# Varying a minibinder against a bacterial head-tail adaptor protein

The target is a bacterial head-tail adaptor protein.

Target sequence: MTAVIATAVDLLFTDPNIGQDAIWRAGGVGAGVTVRIVFRAPDAVANFGGGRFVAQSRFIDVRLSEVPNLATGDTFEIGSATYAVLGEPLADDDNLIWSAEVRAA

Starting binder sequence: GKITITTFVFTVDEKEMSVEEIVKKISKKLKLKILRKWVRLNYALYIAEFPEPNKYALIRIYPKDGKHHVKIIIVIEEDDNN

Backbone model:
Amino acid sequence: MTAVIATAVDLLFTDPNIGQDAIWRAGGVGAGVTVRIVFRAPDAVANFGGGRFVAQSRFIDVRLSEVPNLATGDTFEIGSATYAVLGEPLADDDNLIWSAEVRAA
Amino acid sequence: GKITITTFVFTVDEKEMSVEEIVKKISKKLKLKILRKWVRLNYALYIAEFPEPNKYALIRIYPKDGKHHVKIIIVIEEDDNN
């Protein structure tokens, strides 16, 4: 079961309709390493009657197998744009996928 | 090692069914038990098990052109002691 779960995650990230290449740099320095990421925004929540607006954030998912020690201040270069990891990345329950909020750097 | 059995690929109009409804229908038809899911804005990945041991379905869905694009990969997992 564990191996099939990891395989399914690998197939997700390698899918050209879902994943894309980026250059990961520890602390934002150095030559970096090409990794597969999924660039995503969370679902938007917008309330208009008596509610409130929720600000949209950008997230990057990357496999732990490619970046074992993802940390605040690491960067991902996607094409000509660079994004920096904000806060602490979160691993899923199986320790296969990092999810990190990012900002343009 | 692992053995891939079959792959099914199809689309469903977004207006006809949600991702959750698609997965519920597939799960009911194939008698699957969902083990893991990742559902995001631009993709969904479900991993499910069949009633048979070591047999799994990997269900991958992404949106394009007003449709859900669904891919189901059925695999048999062999234990690897290495």
């Amino acid at each position: 079961m564990t191996a099939v779960i990891a395989t399914a995650v690998d197939l997700l990230f390698t899918d050209p309709n879902i994943g894309q290449d980026a250059i990961w740099r520890a602390g934002g320095v150095g030559a970096g390493v090409t990794v597969r990421i999924v660039f995503r925004a969370p679902d938007a929540v917008a309330n208009f009657g008596g509610g409130r607006f929720v600000a949209q954030s950008r997230f990057i998912d990357v496999r732990l197998s490619e970046v074992p020690n993802l940390a605040t201040g690491d960067t991902f270069e996607i094409g000509s744009a660079t994004y920096a990891v904000l806060g602490e990345p979160l691993a899923d329950d199986d320790n296969l996928i990092w999810s990190a909020e990012v900002r343009a750097a | 090692g692992k053995i891939t059995i079959t792959t099914f690929v199809f689309t469903v109009d977004e207006k006809e069914m949600s991702v959750e409804e698609i997965v519920k229908k597939i799960s009911k038809k194939l008698k699957l038990k969902i083990l893991r899911k990742w559902v995001r804005l631009n993709y969904a990945l479900y991993i499910a098990e069949f009633p048979e041991p070591n047999k799994y379905a990997l269900i991958r869905i992404y949106p394009k052109d007003g449709k859900h694009h669904v891919k189901i990969i059925i695999v048999i997992e062999e234990d690897d002691n290495n």

All structures and all shifts in binding described here come from computation, and none has been checked by experiment.

## I47W, Y62S and E77L

In the starting design, the first lead, Ile47 rests against the target's Ile5 and Ala8. The binder's Tyr62 hydrogen-bonds to target Asn17, and its Glu77 to the backbone of target Met1. What happens when they become tryptophan, serine and leucine?

Predicted binding is weaker, and no reliable bound structure emerges. Tryptophan may be too bulky to sit against the target's helix, though the other mutations could cost hydrogen bonds.

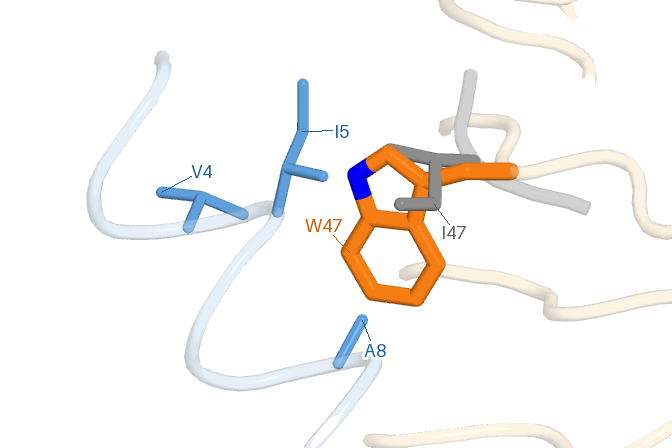
I47W beside target Val4, Ile5 and Ala8, with the old side chain in gray, the new one in orange and target residues in blue. Dashes in these pictures mark polar contacts in a single prediction; the discussion ignores those that don't recur across predictions.

## R36K, I47P and Y56T

Binder Arg36 forms a salt bridge with target Asp94, while Ile47 and Tyr56 cover the target's Met1, Val4, Ile5 and Ala8. How do lysine, proline and threonine compare?

They weaken predicted binding and leave the binder's placement uncertain. Proline is a natural suspect, since it lacks the backbone NH that helps strands pair, but its effect is not isolated.

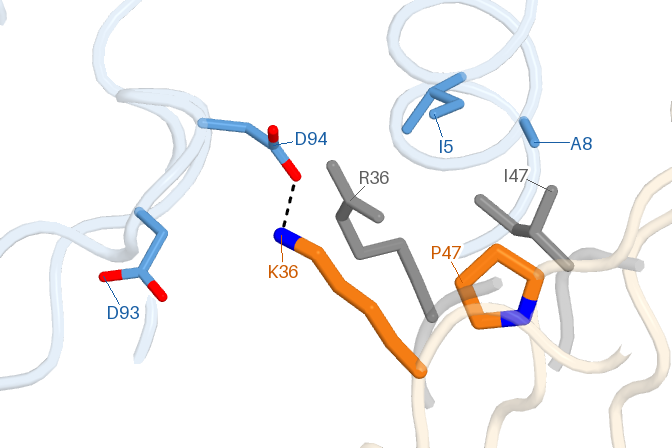
R36K and I47P with target Ile5, Ala8, Asp93 and Asp94.

## R40H, L41A and Y56F

In a binder loop, Arg40 lies close to the target's own Arg40, and Leu41 grazes target Ala41. What if both change, along with the Tyr56 that contacts target Met1 and Val4?

Predicted binding is about the same, so the starting design stays. His40 hydrogen-bonds to target Asp43 and Phe56 keeps the tyrosine's partners, but some contacts elsewhere fade, including Glu77's bond to target Met1. Gains and losses may cancel.

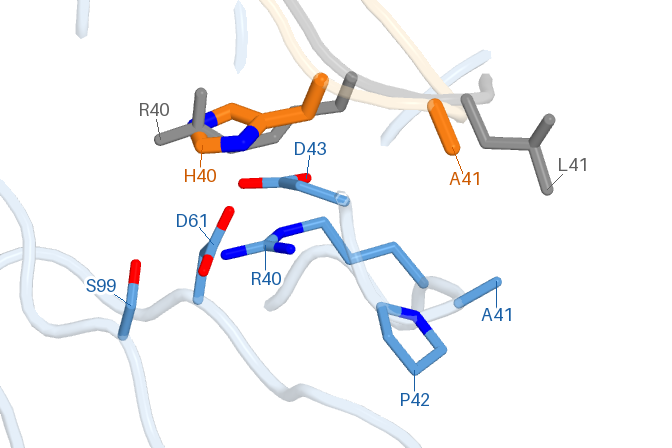
R40H and L41A with target Arg40, Ala41, Pro42 and Asp43.

## N42T, L45K and Y62F

Binder Leu45 nestles among target Ala8, Val9 and Leu12, while Asn42 and Tyr62 hydrogen-bond to the target's Phe39 backbone and Asn17. What does mutating all three do?

The candidate is predicted to bind more weakly, with no dependable model of the complex. A plausible cause is the charge that Lys45 brings to a hydrophobic patch.

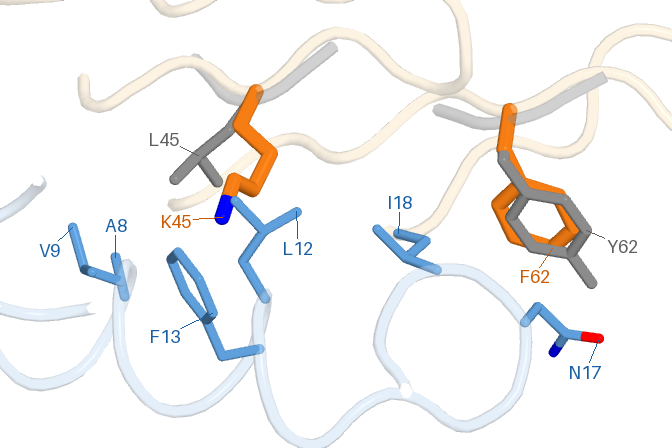
L45K and Y62F laid onto the earlier design's pose, near target Ala8, Val9, Leu12, Asn17 and Ile18.

## Y62R and E77D

Can arginine replace the Tyr62 ring against target Asn17 and Ile18, while aspartate shortens the Glu77 that reaches target Met1 and Val4?

The pair gives weaker predicted binding, and its contacts cannot be assigned. Arginine may be a poor substitute for a flat ring, and aspartate may fall short of the target's backbone.

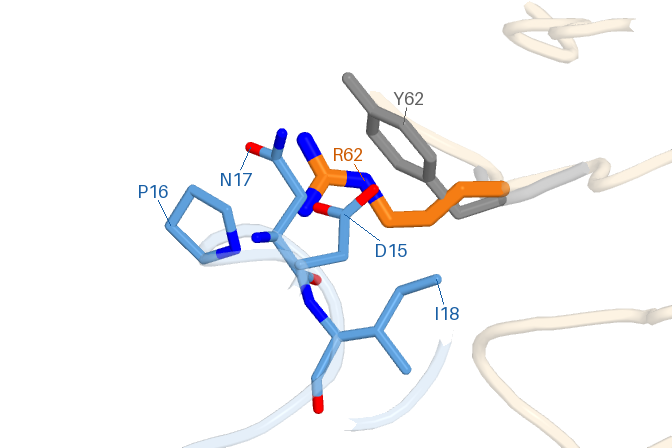
Y62R overlaid on the earlier design's pose, with target Asp15, Pro16, Asn17 and Ile18.

## Y43K and E77R

Binder Tyr43 lies against target Leu12, Ile18 and Val38 and hydrogen-bonds to target Asp61. What follows when it and Glu77, the partner of target Met1, both turn positive?

Binding is predicted to weaken, with the bound arrangement unresolved. Lysine could in principle pair with target Asp61, but it probably cannot fill the nonpolar space around the ring.

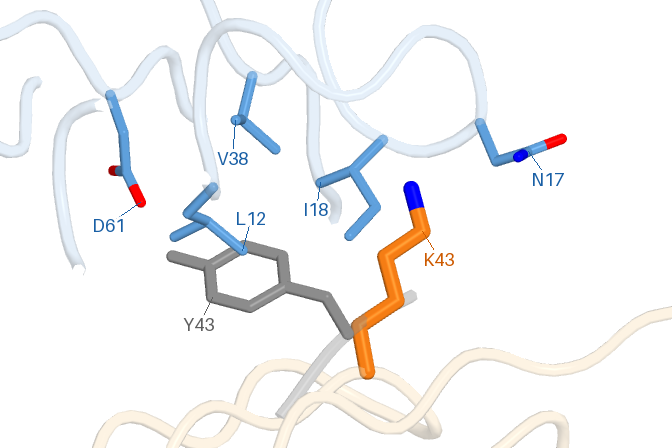
Y43K placed on the earlier design's pose, among target Leu12, Ile18, Val38 and Asp61.

## Y56L and R60Y

Binder Arg60 forms a salt bridge with target Asp15 and a hydrogen bond to the backbone of target Leu11. How does tyrosine fare there, with leucine replacing Tyr56 beside target Met1 and Val4?

Predicted binding drops, and the model offers no trustworthy geometry. A rigid ring may fit poorly at position 60, or leucine may cover too little at 56.

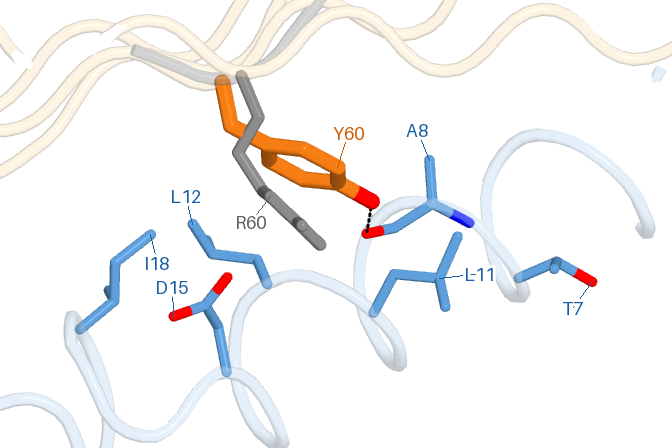
R60Y with target Leu11, Leu12, Asp15 and Ile18.

## L41D and R60I

What if Arg60, the partner of target Asp15, becomes isoleucine, while Leu41, which only brushes target Ala41, becomes aspartate?

Predicted binding is much stronger, and this candidate becomes the current lead. Asp41 forms a salt bridge with target Arg40 and contacts target Pro42. Ile60 settles against target Leu11 and Leu12, while the binder's Lys71 takes over the bridge to target Asp15.

The design thus appears to gain a charge pair and a compact hydrophobic contact without leaving target Asp15 unpaired. Either mutation could account for most of the gain, and both carry forward.

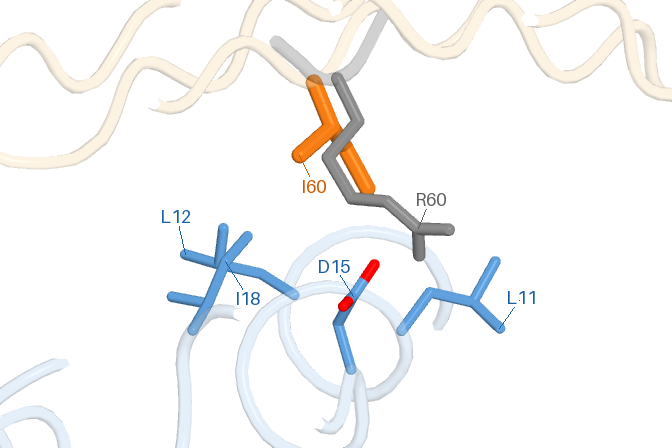
R60I with target Leu11, Leu12, Asp15 and Ile18.

## D41M, Y62V and K64Q

Binder Asp41 now pairs with target Arg40, Tyr62 lies over target Asn17 and Ile18, and Lys64 skims that same asparagine. What do methionine, valine and glutamine do in their places?

They make predicted binding much weaker. No clear complex forms in the model, but methionine cannot keep the salt bridge and valine cannot keep the tyrosine's hydrogen bond, so both may contribute.

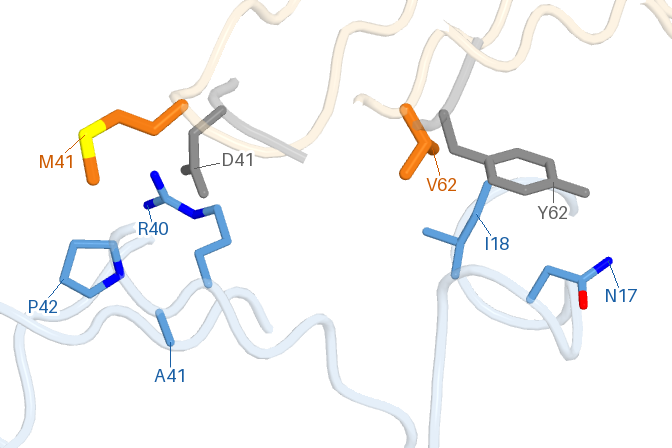
D41M and Y62V with target Asn17, Ile18, Arg40 and Pro42.

## Y43F and L45I

Y43F removes the hydroxyl that bonds to target Asp61, and L45I reshapes the side chain facing target Ala8, Val9 and Leu12. How much do such small changes matter?

Predicted binding falls sharply, with no credible docked structure. The hydroxyl, leucine's exact shape or both seem important, beyond simply being hydrophobic here.

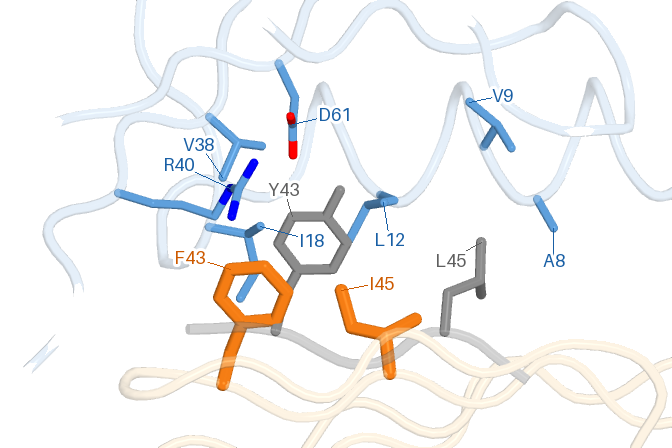
Y43F and L45I with target Ala8, Val9, Leu12, Val38 and Asp61.

## R36H, R40Q and Y43V

In the current lead, Arg36 pairs with target Asp94, while binder Arg40 and Tyr43 both engage target Asp61. What is the effect of histidine, glutamine and valine there?

Much weaker binding is predicted, and the new contacts are unknown. Glutamine removes a like charge near target Arg40, but losing the partners of the target's aspartates, along with the tyrosine ring, may outweigh any relief.

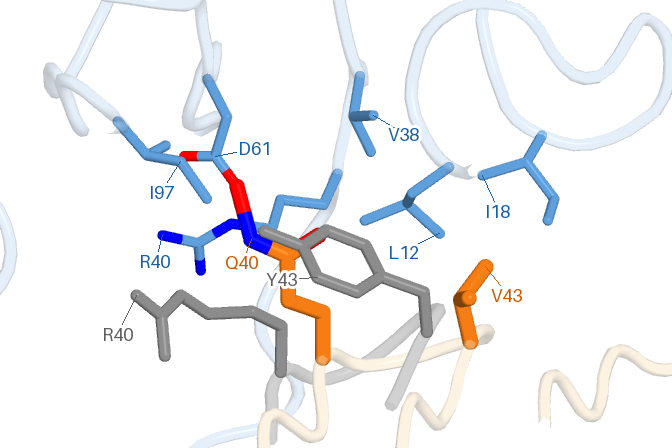
Y43V and R40Q with target Leu12, Ile18, Val38, Arg40 and Asp61.

## L45I and E77F

Binder Glu77 now makes only glancing contact with target Val4. What if it becomes phenylalanine, while isoleucine replaces Leu45 against target Ala8, Val9 and Leu12?

This candidate has far weaker predicted binding and no settled position on the target. L45I recurs here, hinting that a branch next to the backbone fits badly, although Phe77 could also be responsible.

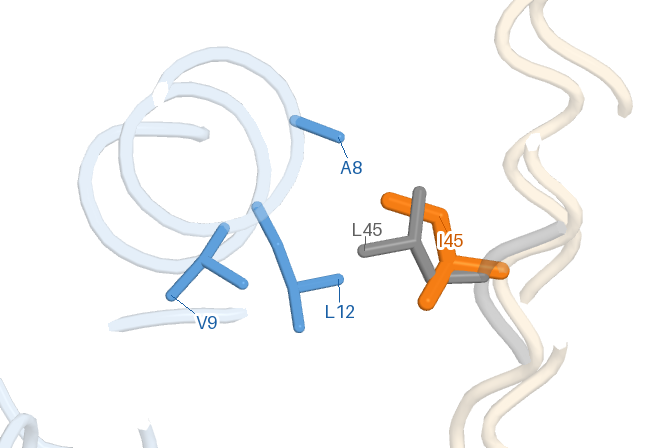
L45I facing target Ala8, Val9 and Leu12.

## Y43V, L45E and K64E

Binder Tyr43 and Leu45 both contact target Leu12, and Lys64 sits at the fringe near target Asn17. How do a valine and two glutamates perform?

Predicted binding is far weaker, and the structure is too uncertain to read. Removing the ring and putting an acid against nonpolar side chains likely disrupts the hydrophobic center of the interface.

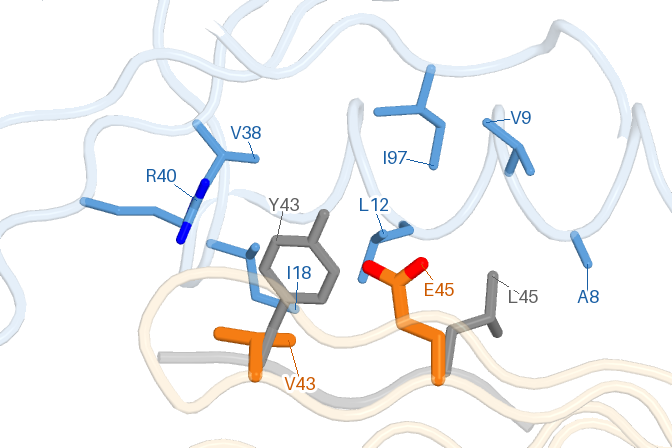
Y43V and L45E superimposed on the earlier design's pose, with target Ala8, Val9, Leu12, Ile18 and Val38.

## G1S, I47V and V75M

Binder Ile47 contacts target Ile5 and Ala8, whereas the binder's Gly1 and Val75 have no lasting contact. What comes of trimming the first and enlarging the other two?

Predicted binding is stronger, and all three mutations join the current lead. Met75 reaches target Thr7, Val47 lightly meets target Val4, Ile5 and Ala8, and Ser1 still has no steady partner. Methionine's reach may extend the interface along the helix, though no candidate tests it alone.

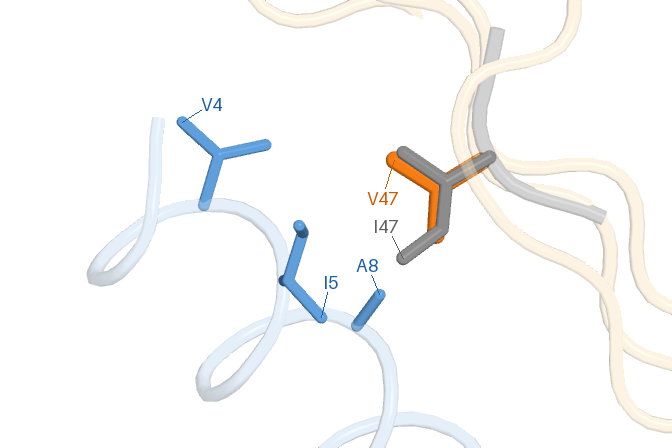
I47V beside target Val4, Ile5 and Ala8.

## L45V and Y56S

What about smaller side chains at Leu45, which spans target Ala8, Val9 and Leu12, and at Tyr56, which covers target Val4?

The result is much weaker predicted binding. Val45 retains only target Leu12, and Ser56 hardly reaches target Val4. The binder's Trp38 and Leu58 pick up contacts elsewhere, but these apparently cannot make up for thinner coverage of the helix.

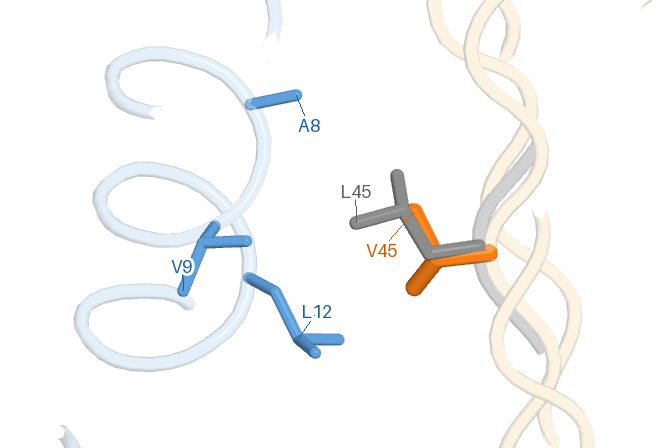
L45V facing target Ala8, Val9 and Leu12.

## R36N, Y56F and K71A

Binder Arg36 and Lys71 form salt bridges with target Asp94 and Asp15. What happens when both turn neutral and Tyr56, beside target Val4, loses its hydroxyl?

Predicted binding weakens. Asn36 still hydrogen-bonds to target Asp94, Ala71 loses touch with the target, and Phe56 contacts target Met1 and Val4. The missing salt bridges are the likelier cause, since Y56F also appears in an earlier candidate that changes little.

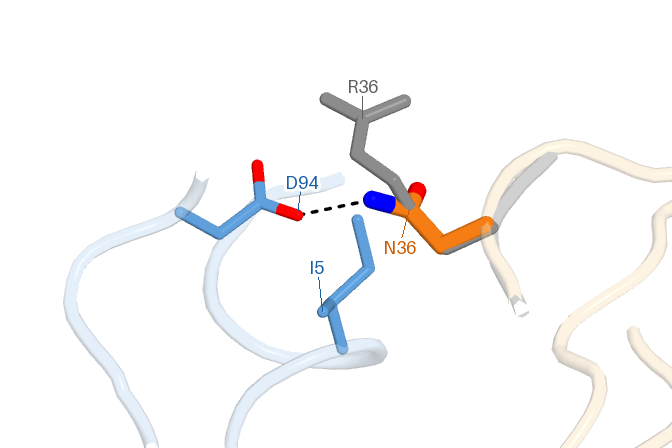
R36N with target Ile5 and Asp94.

## L45I and Y62T

This candidate puts isoleucine in place of Leu45, opposite target Ala8, Val9 and Leu12, and threonine in place of Tyr62, opposite target Asn17 and Ile18. How does it compare?

It is predicted to bind much more weakly, and cannot be placed with confidence. Threonine has a hydroxyl but lacks tyrosine's reach. Every candidate with L45I fares badly, which suggests a need for leucine without proving it.

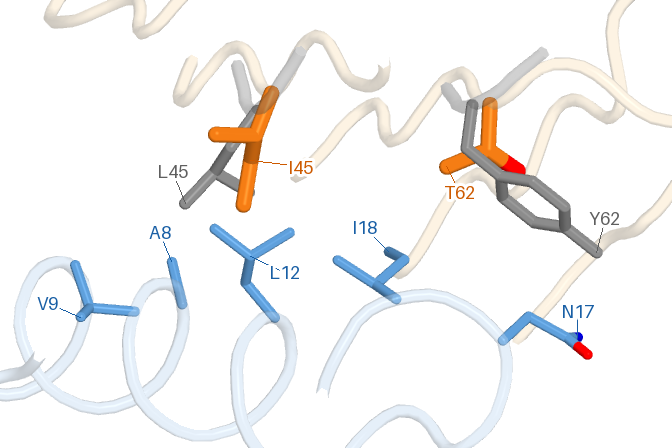
L45I and Y62T with target Ala8, Val9, Leu12, Asn17 and Ile18.

## W38F, R40D and I60F

Binder Trp38 lies against target Ile5, Val9 and Ile97 and hydrogen-bonds to target Asp92. The binder's Arg40 pairs with target Asp61, and its Ile60 contacts target Leu12. What do two phenylalanines and a charge reversal bring?

Predicted binding weakens greatly, leaving no reliable complex to inspect. Phe38 lacks tryptophan's hydrogen-bond donor, Asp40 may repel target Asp61, and a ring may crowd position 60.

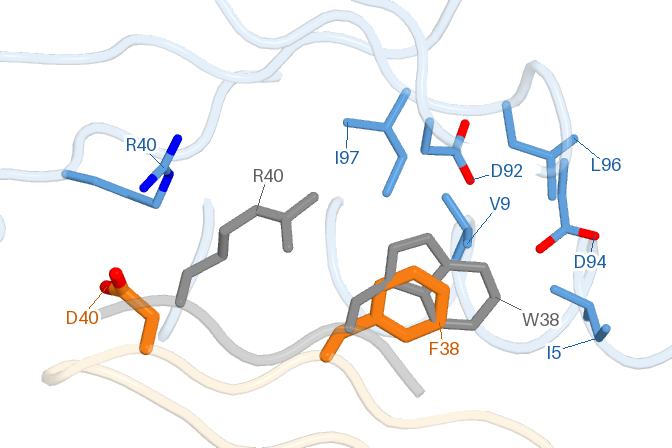
W38F and R40D with target Ile5, Val9, Arg40, Asp92 and Ile97.

## I5L and L58A

The binder's Ile5 has no steady target contact, and its Leu58 rests on target Ala8. What if they become leucine and alanine?

Stronger binding is predicted, and both mutations are kept. Ala58 still contacts target Ala8, and Leu5 reaches target Leu11. Binder Ile60 also meets that leucine, while binder Ile3 gains target Val4 and Thr7. The smaller side chain at 58 may let the helix settle closer to the sheet, though the two effects are not separated.

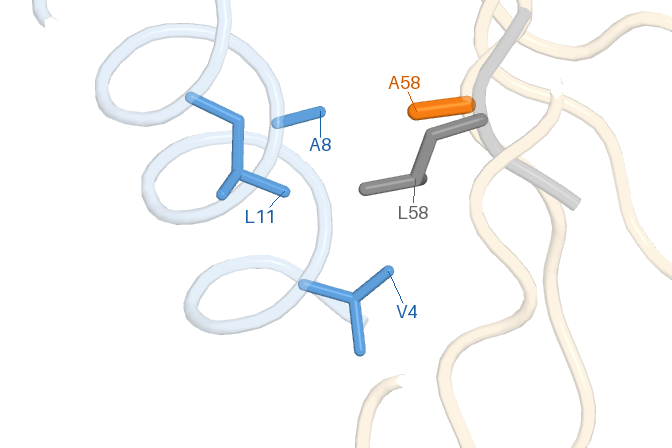
L58A with target Val4, Ala8 and Leu11.

## The resulting design

The candidate with I5L and L58A is the best of the series, with much stronger predicted binding than the start. In all, it carries G1S, I5L, L41D, I47V, L58A, R60I and V75M.

Final binder sequence: SKITLTTFVFTVDEKEMSVEEIVKKISKKLKLKILRKWVRDNYALYVAEFPEPNKYAAIIIYPKDGKHHVKIIIMIEEDDNN

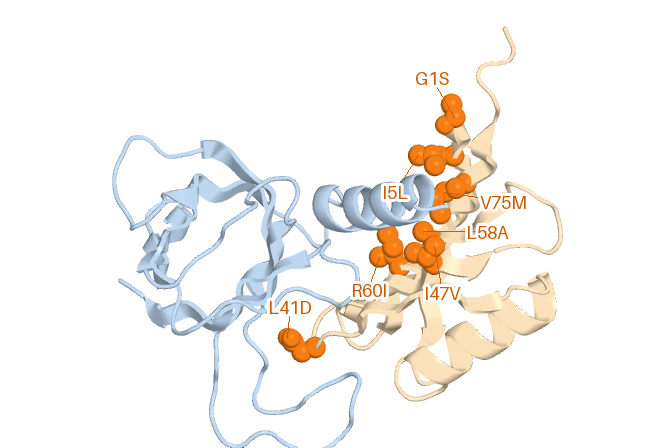
The whole final complex, with the target in pale blue, the binder in pale orange and the side chains that differ from the start as orange spheres.

## What this target wants from a binder

The predictions favor a closely fitted hydrophobic sheet against the target's helix from Ala3 to Leu12. On the binder, that means leucine at 45, an aromatic ring at 56 and compact side chains at 47, 58 and 60, with Ile3, Leu5, Ile73 and Met75 extending the surface.

They also favor aromatics that combine packing with a hydrogen bond: binder Trp38, Tyr43 and Tyr62 bond to target Asp92, Asp61 and Asn17, respectively. Matched charges complete the site, with binder Arg36, Arg40, Asp41 and Lys71 paired to target Asp94, Asp61, Arg40 and Asp15.

Because the mutations come in groups, the warnings about single positions are inferences. The predictions argue against charged or beta-branched residues at binder position 45, tryptophan or proline at 47, and aromatic rings at 60. They also disfavor replacing Trp38, Tyr43 or Tyr62, or giving up a salt bridge that no other binder residue takes over.